# Swapping side chains in a minibinder against a bacterial thioesterase

The target is the Tol-Pal system-associated acyl-CoA thioesterase from Rhodobacterales.

Target sequence: MSHDFTLRVYYEDTDLAGIVYYANYLKFIERGRSEWVRSLGVDQLALKRAHGLVFAVRRVEADYLKPAKYDDELRVTTELIAETGARIVLDQAVWRGNDKLFTAMVTLVCLTETGAAARLPAEIRAKIAPKLH

Starting binder sequence: GAKIEVLSLKKSPTENTLVARVEQEGVTFYVVMRLDRIDDGGDKYSRLIIEIEPPPGSKSSIRPLSFKELDFLIRLPVN

Every structure and binding outcome here is a computer prediction, not a measurement.

## Round 1: Leu48Tyr/Ile62Leu

Leu48Tyr/Ile62Leu is expected to reduce affinity sharply. In the starting binder, Leu48 on strand 4 pairs its backbone with the target's Ala62 and rests against the target's Tyr64, while loop residue Ile62 meets the target's Arg58, Val109 and Leu111. The variant cannot be placed reliably. Tyrosine may be too bulky here, but either swap could be responsible, and neither is kept.

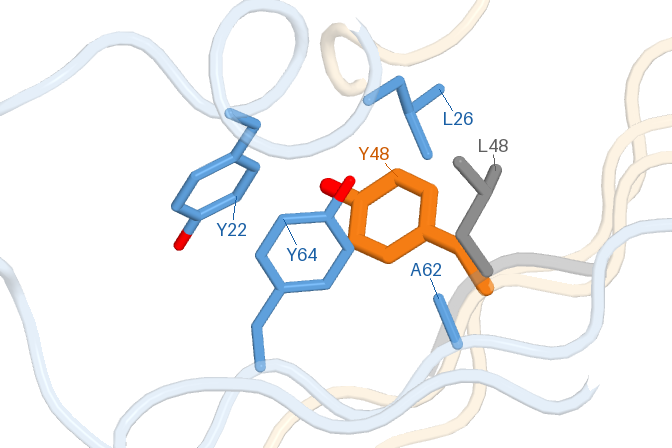
Leu48Tyr, with the old side chain gray, the new one orange, and the target's Tyr22, Leu26, Ala62 and Tyr64 blue. Dashes in these pictures mark polar contacts in a single prediction; the text follows the consensus of the predictions, so the two can differ.

## Round 2: Leu48His/Phe67Tyr

A large drop in affinity is expected from Leu48His/Phe67Tyr. The binder's Phe67, on helix 1, originally lies against the target's Ala23 and Lys27. Both swaps add polar groups at hydrophobic contacts, where burying them may be costly, though there is no trustworthy pose to confirm this. The starting design stays.

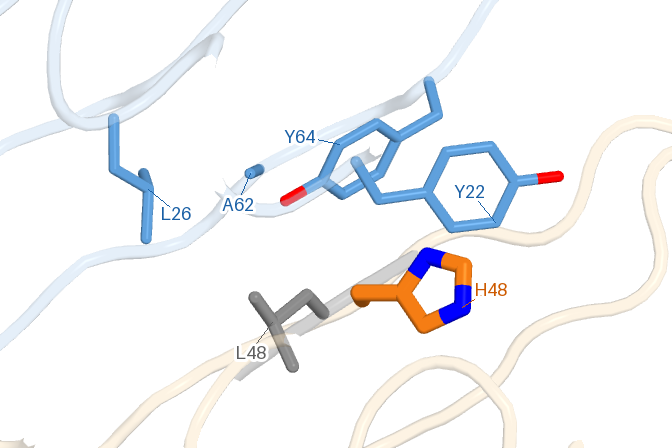
Leu48His beside the target's Tyr22, Leu26, Ala62 and Tyr64.

## Round 3: Ser46Leu/Glu51Tyr

Together, Ser46Leu/Glu51Tyr are expected to reduce affinity greatly. On the binder's strand 4, Ser46 hydrogen-bonds to the target's Tyr22, and Glu51 forms a salt bridge with the target's Arg59. Leucine has no polar side-chain group and tyrosine no charge, so either interaction could suffer. The variant's placement is too uncertain to tell, and it is dropped.

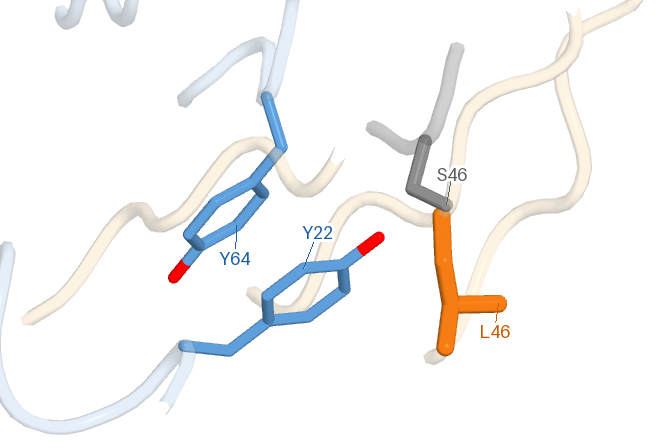
Ser46Leu laid onto the earlier design's pose, with the target's Tyr22 and Tyr64.

## Round 4: Ser61Val

Ser61Val is expected to enhance affinity greatly. The serine in this binder loop only grazes the target's Thr114 and Gly115, whereas valine settles against Gly115. Elsewhere, the binder's Ile49, Asp71 and Val78 gain contacts with the target's Glu61, Ala23 and Tyr22, respectively.

Glycine leaves its backbone accessible, and a branched nonpolar side chain plausibly covers that surface better than serine, helping the whole binder seat itself. With only one swap, the credit is clear. This becomes the best design so far.

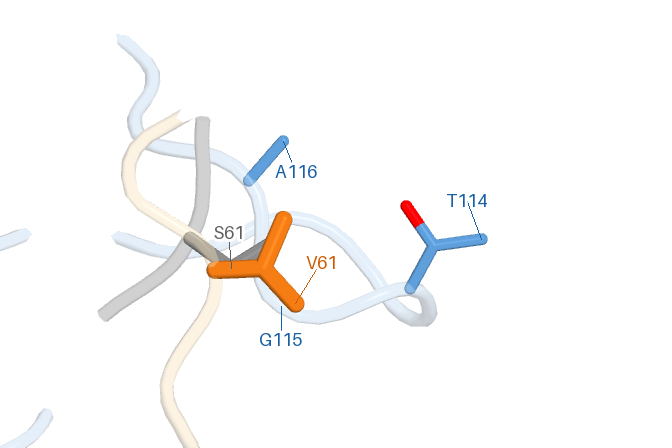
Ser61Val near the target's Thr114, Gly115 and Ala116.

## Round 5: Leu48Gly

On its own, Leu48Gly is expected to reduce affinity severely. Glycine could still pair with the backbone of the target's Ala62, but it offers no side chain to the target's Tyr64 and makes a strand more flexible. No dependable pose emerges, suggesting that leucine's packing, its preference for strands, or both are needed. Leucine stays.

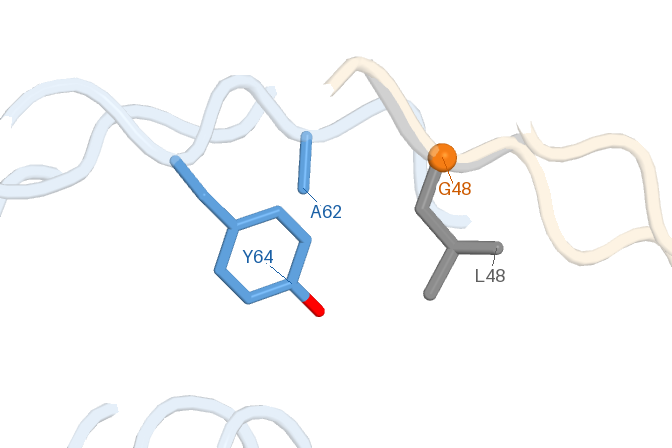
Leu48Gly opposite the target's Ala62 and Tyr64.

## Round 6: Ser60Glu/Ile74Val

With Ser60Glu/Ile74Val, affinity is expected to fall steeply. In the binder's loop, Ser60 has a backbone hydrogen bond to the target's Ala117, while Glu60 merely skims that region. On the helix, the shorter Val74 touches the target's Tyr22 instead of Ala23. The binder's Ser46 loses its hydrogen bond to Tyr22, and Val78 loses contact with that ring. Disturbance at either site could explain the loss, and both swaps are discarded.

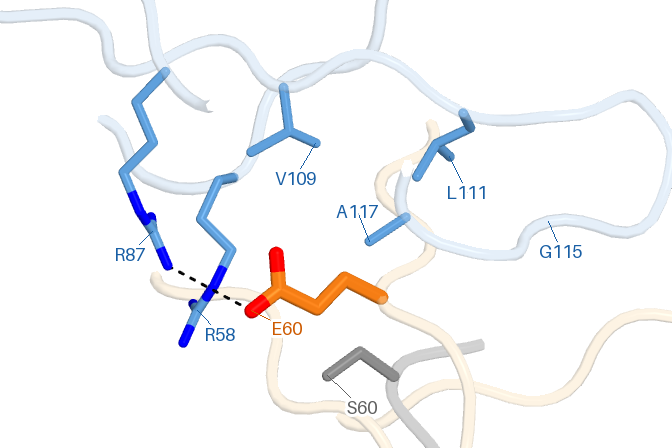
Ser60Glu with target residues including Arg58, Gly115 and Ala117.

## Round 7: Glu51Ser/Lys59Pro

Glu51Ser/Lys59Pro is expected to enhance affinity. Binder position 51 trades its salt bridge with the target's Arg59 for a hydrogen bond, and the binder's Glu53 gains a salt bridge to the target's Arg58. Binder position 59 makes no lasting contact before or after, although proline may stiffen its loop. The contributions cannot be separated, and both swaps join Val61 in the best design so far.

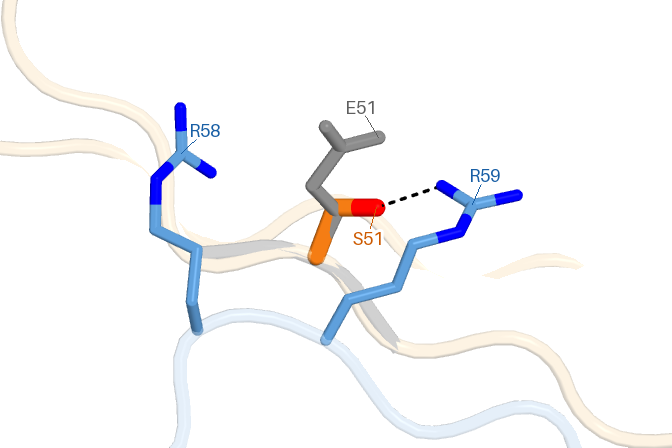
Glu51Ser beside the target's Arg58 and Arg59.

## Round 8: Glu69Asp

Glu69Asp is expected to leave affinity essentially unchanged. This binder helix position keeps its charge and has no stable contact with the target in either form. New contacts appear elsewhere, including the binder's Arg63 with the target's Glu113 and Thr114, but bring no clear benefit. The swap is not kept.

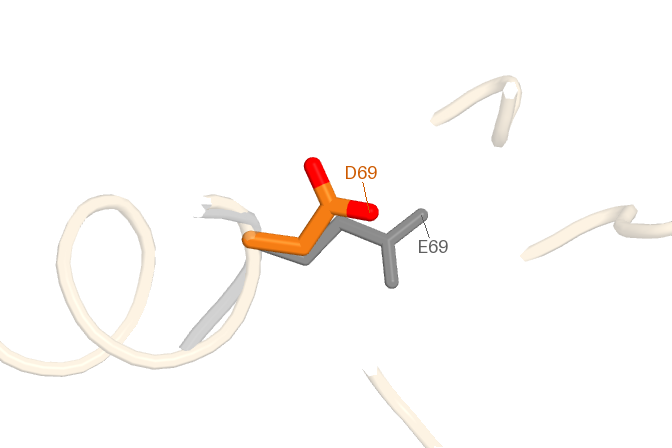
Glu69Asp, with no target residue close enough to draw.

## Round 9: Phe29Met/Tyr30Gln

Little change in affinity is expected from Phe29Met/Tyr30Gln. Neither position on the binder's strand 3 engages the target steadily, which probably explains why both rings can go. The salt bridge from the binder's Glu53 to the target's Arg58 disappears without evident cost, hinting that it is dispensable. The round 7 design stands.

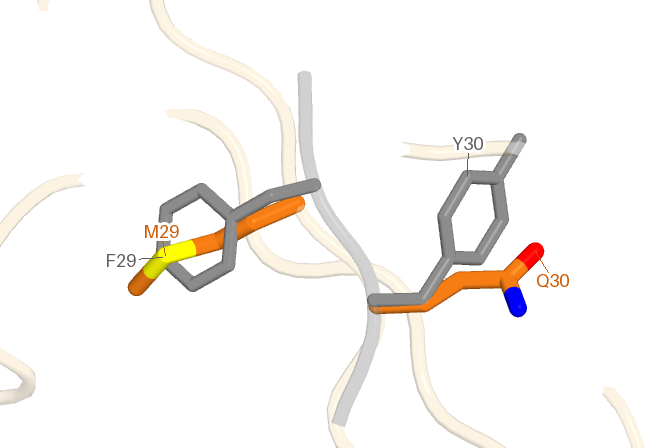
Phe29Met/Tyr30Gln, with no target residue near enough to show.

## Round 10: Ser51Glu/Val61Ser

The double reversion Ser51Glu/Val61Ser is expected to reduce affinity substantially. The binder's Glu51 now forms salt bridges with the target's Arg58 and Arg59. Its Ser61 touches and hydrogen-bonds to the target's Gly115, but lacks valine's contact with Ala116, and its Val78 leaves the target's Tyr22.

Added polar bonds need not improve a design, since they must replace bonds to water. Given round 4, losing valine is the likelier cause. Ser51 and Val61 remain.

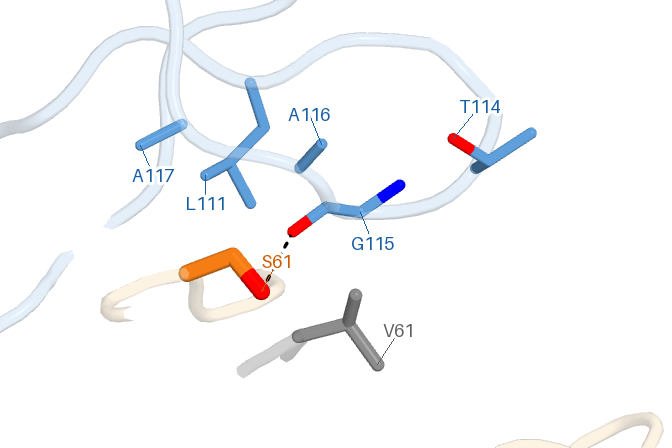
Val61Ser with target residues including Thr114, Gly115 and Ala116.

## Round 11: Ser46Lys

Affinity is expected to hold steady with Ser46Lys. Like serine, lysine touches and hydrogen-bonds to the target's Tyr22 and pairs with the backbone of the target's Tyr64. The site apparently has room for a long polar side chain, but without a gain, serine is retained.

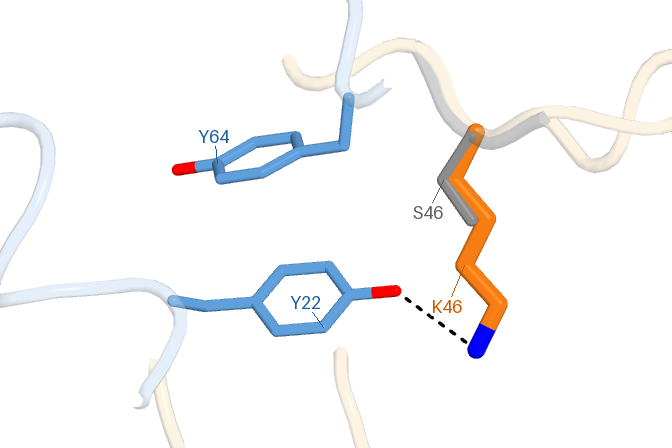
Ser46Lys beside the target's Tyr22 and Tyr64.

## Round 12: Leu35Phe/Asp71Ser

Leu35Phe/Asp71Ser is expected to reduce affinity sharply. On the binder's strand 3, Phe35 presses against the target's Tyr22, which leucine hardly reaches, while the binder's Ser46 loses its hold on that residue. On the helix, Ser71 gives up most of aspartate's contact with the target's Ala23. The larger ring may displace a useful interaction, or the smaller serine may loosen the helix's fit. Neither is adopted.

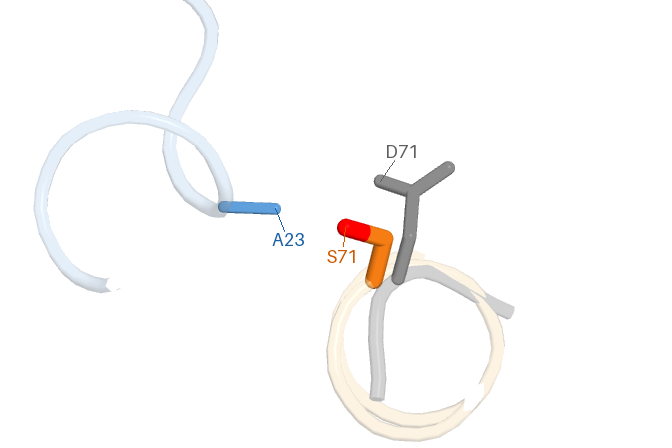
Asp71Ser next to the target's Ala23.

## Round 13: Pro54Val/Ser60Asn

No appreciable shift in affinity is expected for Pro54Val/Ser60Asn. Binder position 54 loses a faint contact with the target's Arg58, and Asn60, like serine, only brushes the target around Gly115 and Ala116. These loop positions seem peripheral, and the binder's Glu53 again loses its salt bridge without penalty. The best design so far is unchanged.

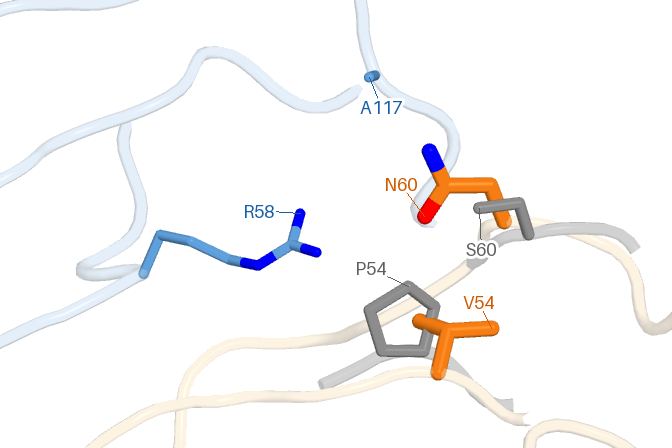
Pro54Val/Ser60Asn near the target's Arg58 and Ala117.

## Round 14: Leu35Ala/Pro64Val

A large reduction in affinity is expected with Leu35Ala/Pro64Val. The binder's Ala35 makes no steady contact, and its Val64 abandons proline's seat on the target's Ala56, only grazing Leu111. As in round 12, the binder's Ser46 disengages from the target's Tyr22. Leu35 may support that contact indirectly, and the rigid proline may shape its loop, but neither effect is isolated. Both original residues stay.

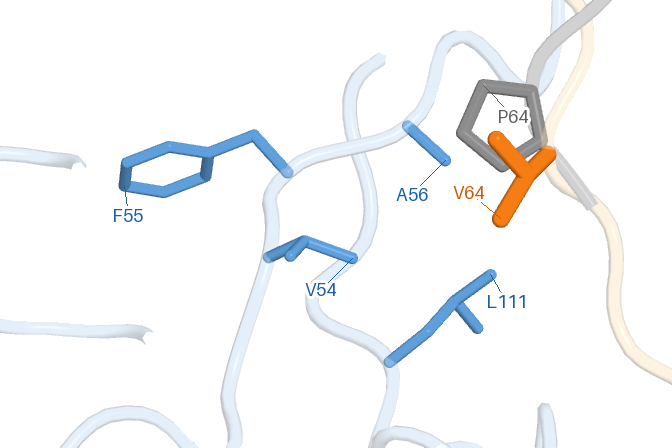
Pro64Val with the target's Val54, Phe55, Ala56 and Leu111.

## Round 15: Ser46Asp/Ile62Leu

Ser46Asp/Ile62Leu is expected to preserve affinity. The binder's Asp46 keeps the contacts with the target's Tyr22 and Tyr64, while its Leu62 still meets the target's Leu111 and bonds to the backbone of Gly115. Tolerance of leucine here points to Leu48Tyr as the likelier problem in round 1, although the surrounding sequence differs. The pair is not carried forward.

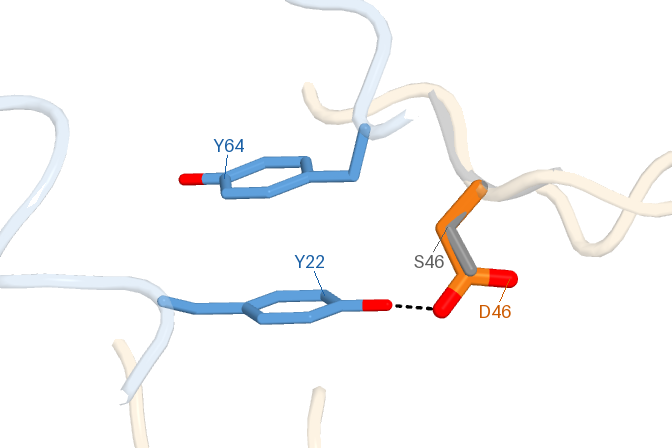
Ser46Asp beside the target's Tyr22 and Tyr64.

## Round 16: Tyr45Arg/Ser46Asp

For Tyr45Arg/Ser46Asp, expected affinity is about the same. On strand 4, Arg45 keeps tyrosine's packing against the target's Asp63 and Leu65 and adds a salt bridge to Asp63. The binder's Asp46 holds the target's Tyr22, and its Arg47 gains a bridge to the target's Glu61. These charge pairs may only repay the cost of shedding water. Neither swap is kept.

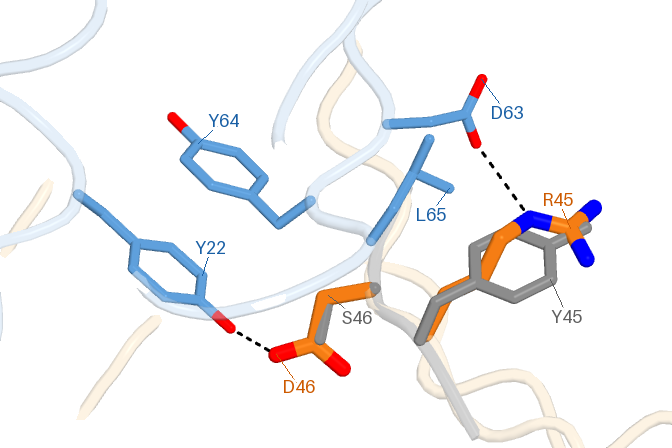
Tyr45Arg/Ser46Asp with the target's Tyr22, Asp63, Tyr64 and Leu65.

## Round 17: Leu48Gly/Ile52Met

Leu48Gly/Ile52Met is expected to reduce affinity drastically. Beforehand, the binder's Leu48 lies against the target's Tyr64, and its Ile52 holds the target's Arg58 through backbone bonds and packing. The variant has no credible pose and is set aside. Glycine alone does similar damage in round 5, so this says little about methionine.

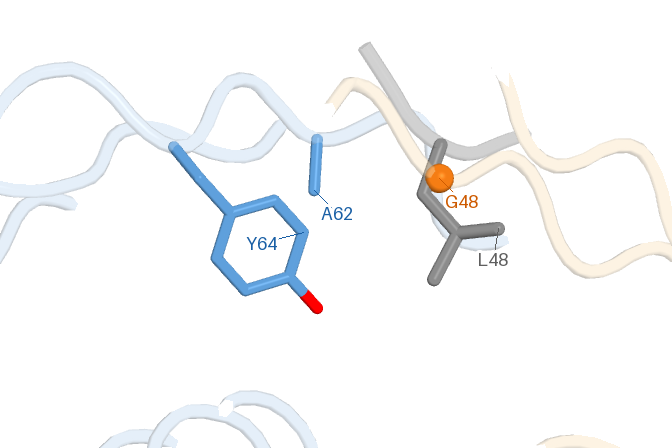
Leu48Gly near the target's Ala62 and Tyr64.

## Round 18: Pro54Trp/Ile62Phe

Much lower affinity is expected from Pro54Trp/Ile62Phe. Both new rings find contacts: Trp54 reaches the target's Ala56, and Phe62 lies on the target's Leu111 and Gly115. However, the binder shifts, position 62 loses its backbone bond to Gly115, and the binder's Val61 and Pro64 lose their packing. The added bulk probably pries the loop out of place, and the pair is rejected.

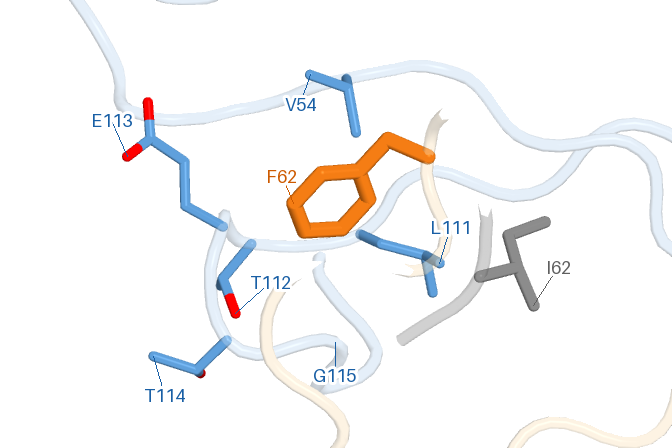
Ile62Phe, with the old binder laid onto the new pose, near target residues including Leu111 and Gly115.

## What this target wants from a binder

The best design overall comes from round 7. It carries Glu51Ser/Lys59Pro/Ser61Val and is predicted to bind far more strongly than the starting design.

Final binder sequence: GAKIEVLSLKKSPTENTLVARVEQEGVTFYVVMRLDRIDDGGDKYSRLIISIEPPPGSPSVIRPLSFKELDFLIRLPVN

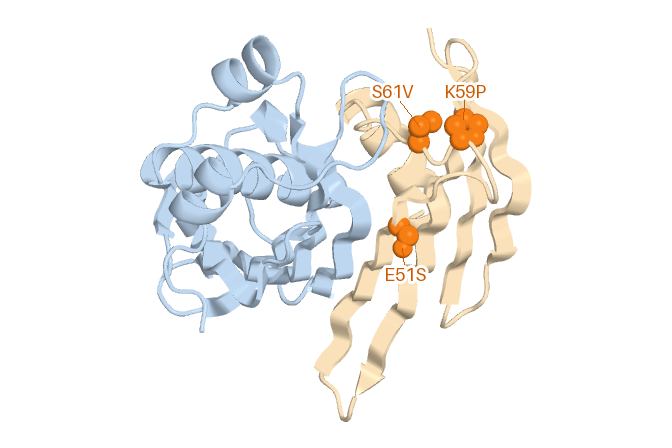
The final complex, with the target pale blue, the binder pale orange, and the side chains changed by Glu51Ser/Lys59Pro/Ser61Val as orange spheres.

The predictions favor a binder strand whose positions 46, 48, 50 and 52 pair with the backbone of the target's Tyr64, Ala62, Val60 and Arg58. They favor leucine at binder position 48, as every variant replacing it loses a reliable pose. Position 46 accepts serine, lysine or aspartate, all hydrogen-bonding to the target's Tyr22, and position 45 accepts tyrosine or arginine. Serine at 51 and proline at 59 are favored as a pair.

In the binder's loop, the predictions favor compact nonpolar side chains: valine at 61 against the target's Gly115 and Ala116, isoleucine or leucine at 62 against Leu111, and probably proline at 64 against Ala56. The binder's helix covers the target's Ala23 with Phe67, Asp71 and Ile74. These and the binder's Leu35 seem worth preserving, though the evidence comes only from paired swaps.

The predictions argue against glycine or polar rings at binder position 48, large aromatics together at 54 and 62, and changes that pull position 46 away from the target's Tyr22. Extra salt bridges and swaps away from the interface offer little, while the clearest predicted gain comes from fitting a small hydrophobic side chain against the target's loop at Gly115.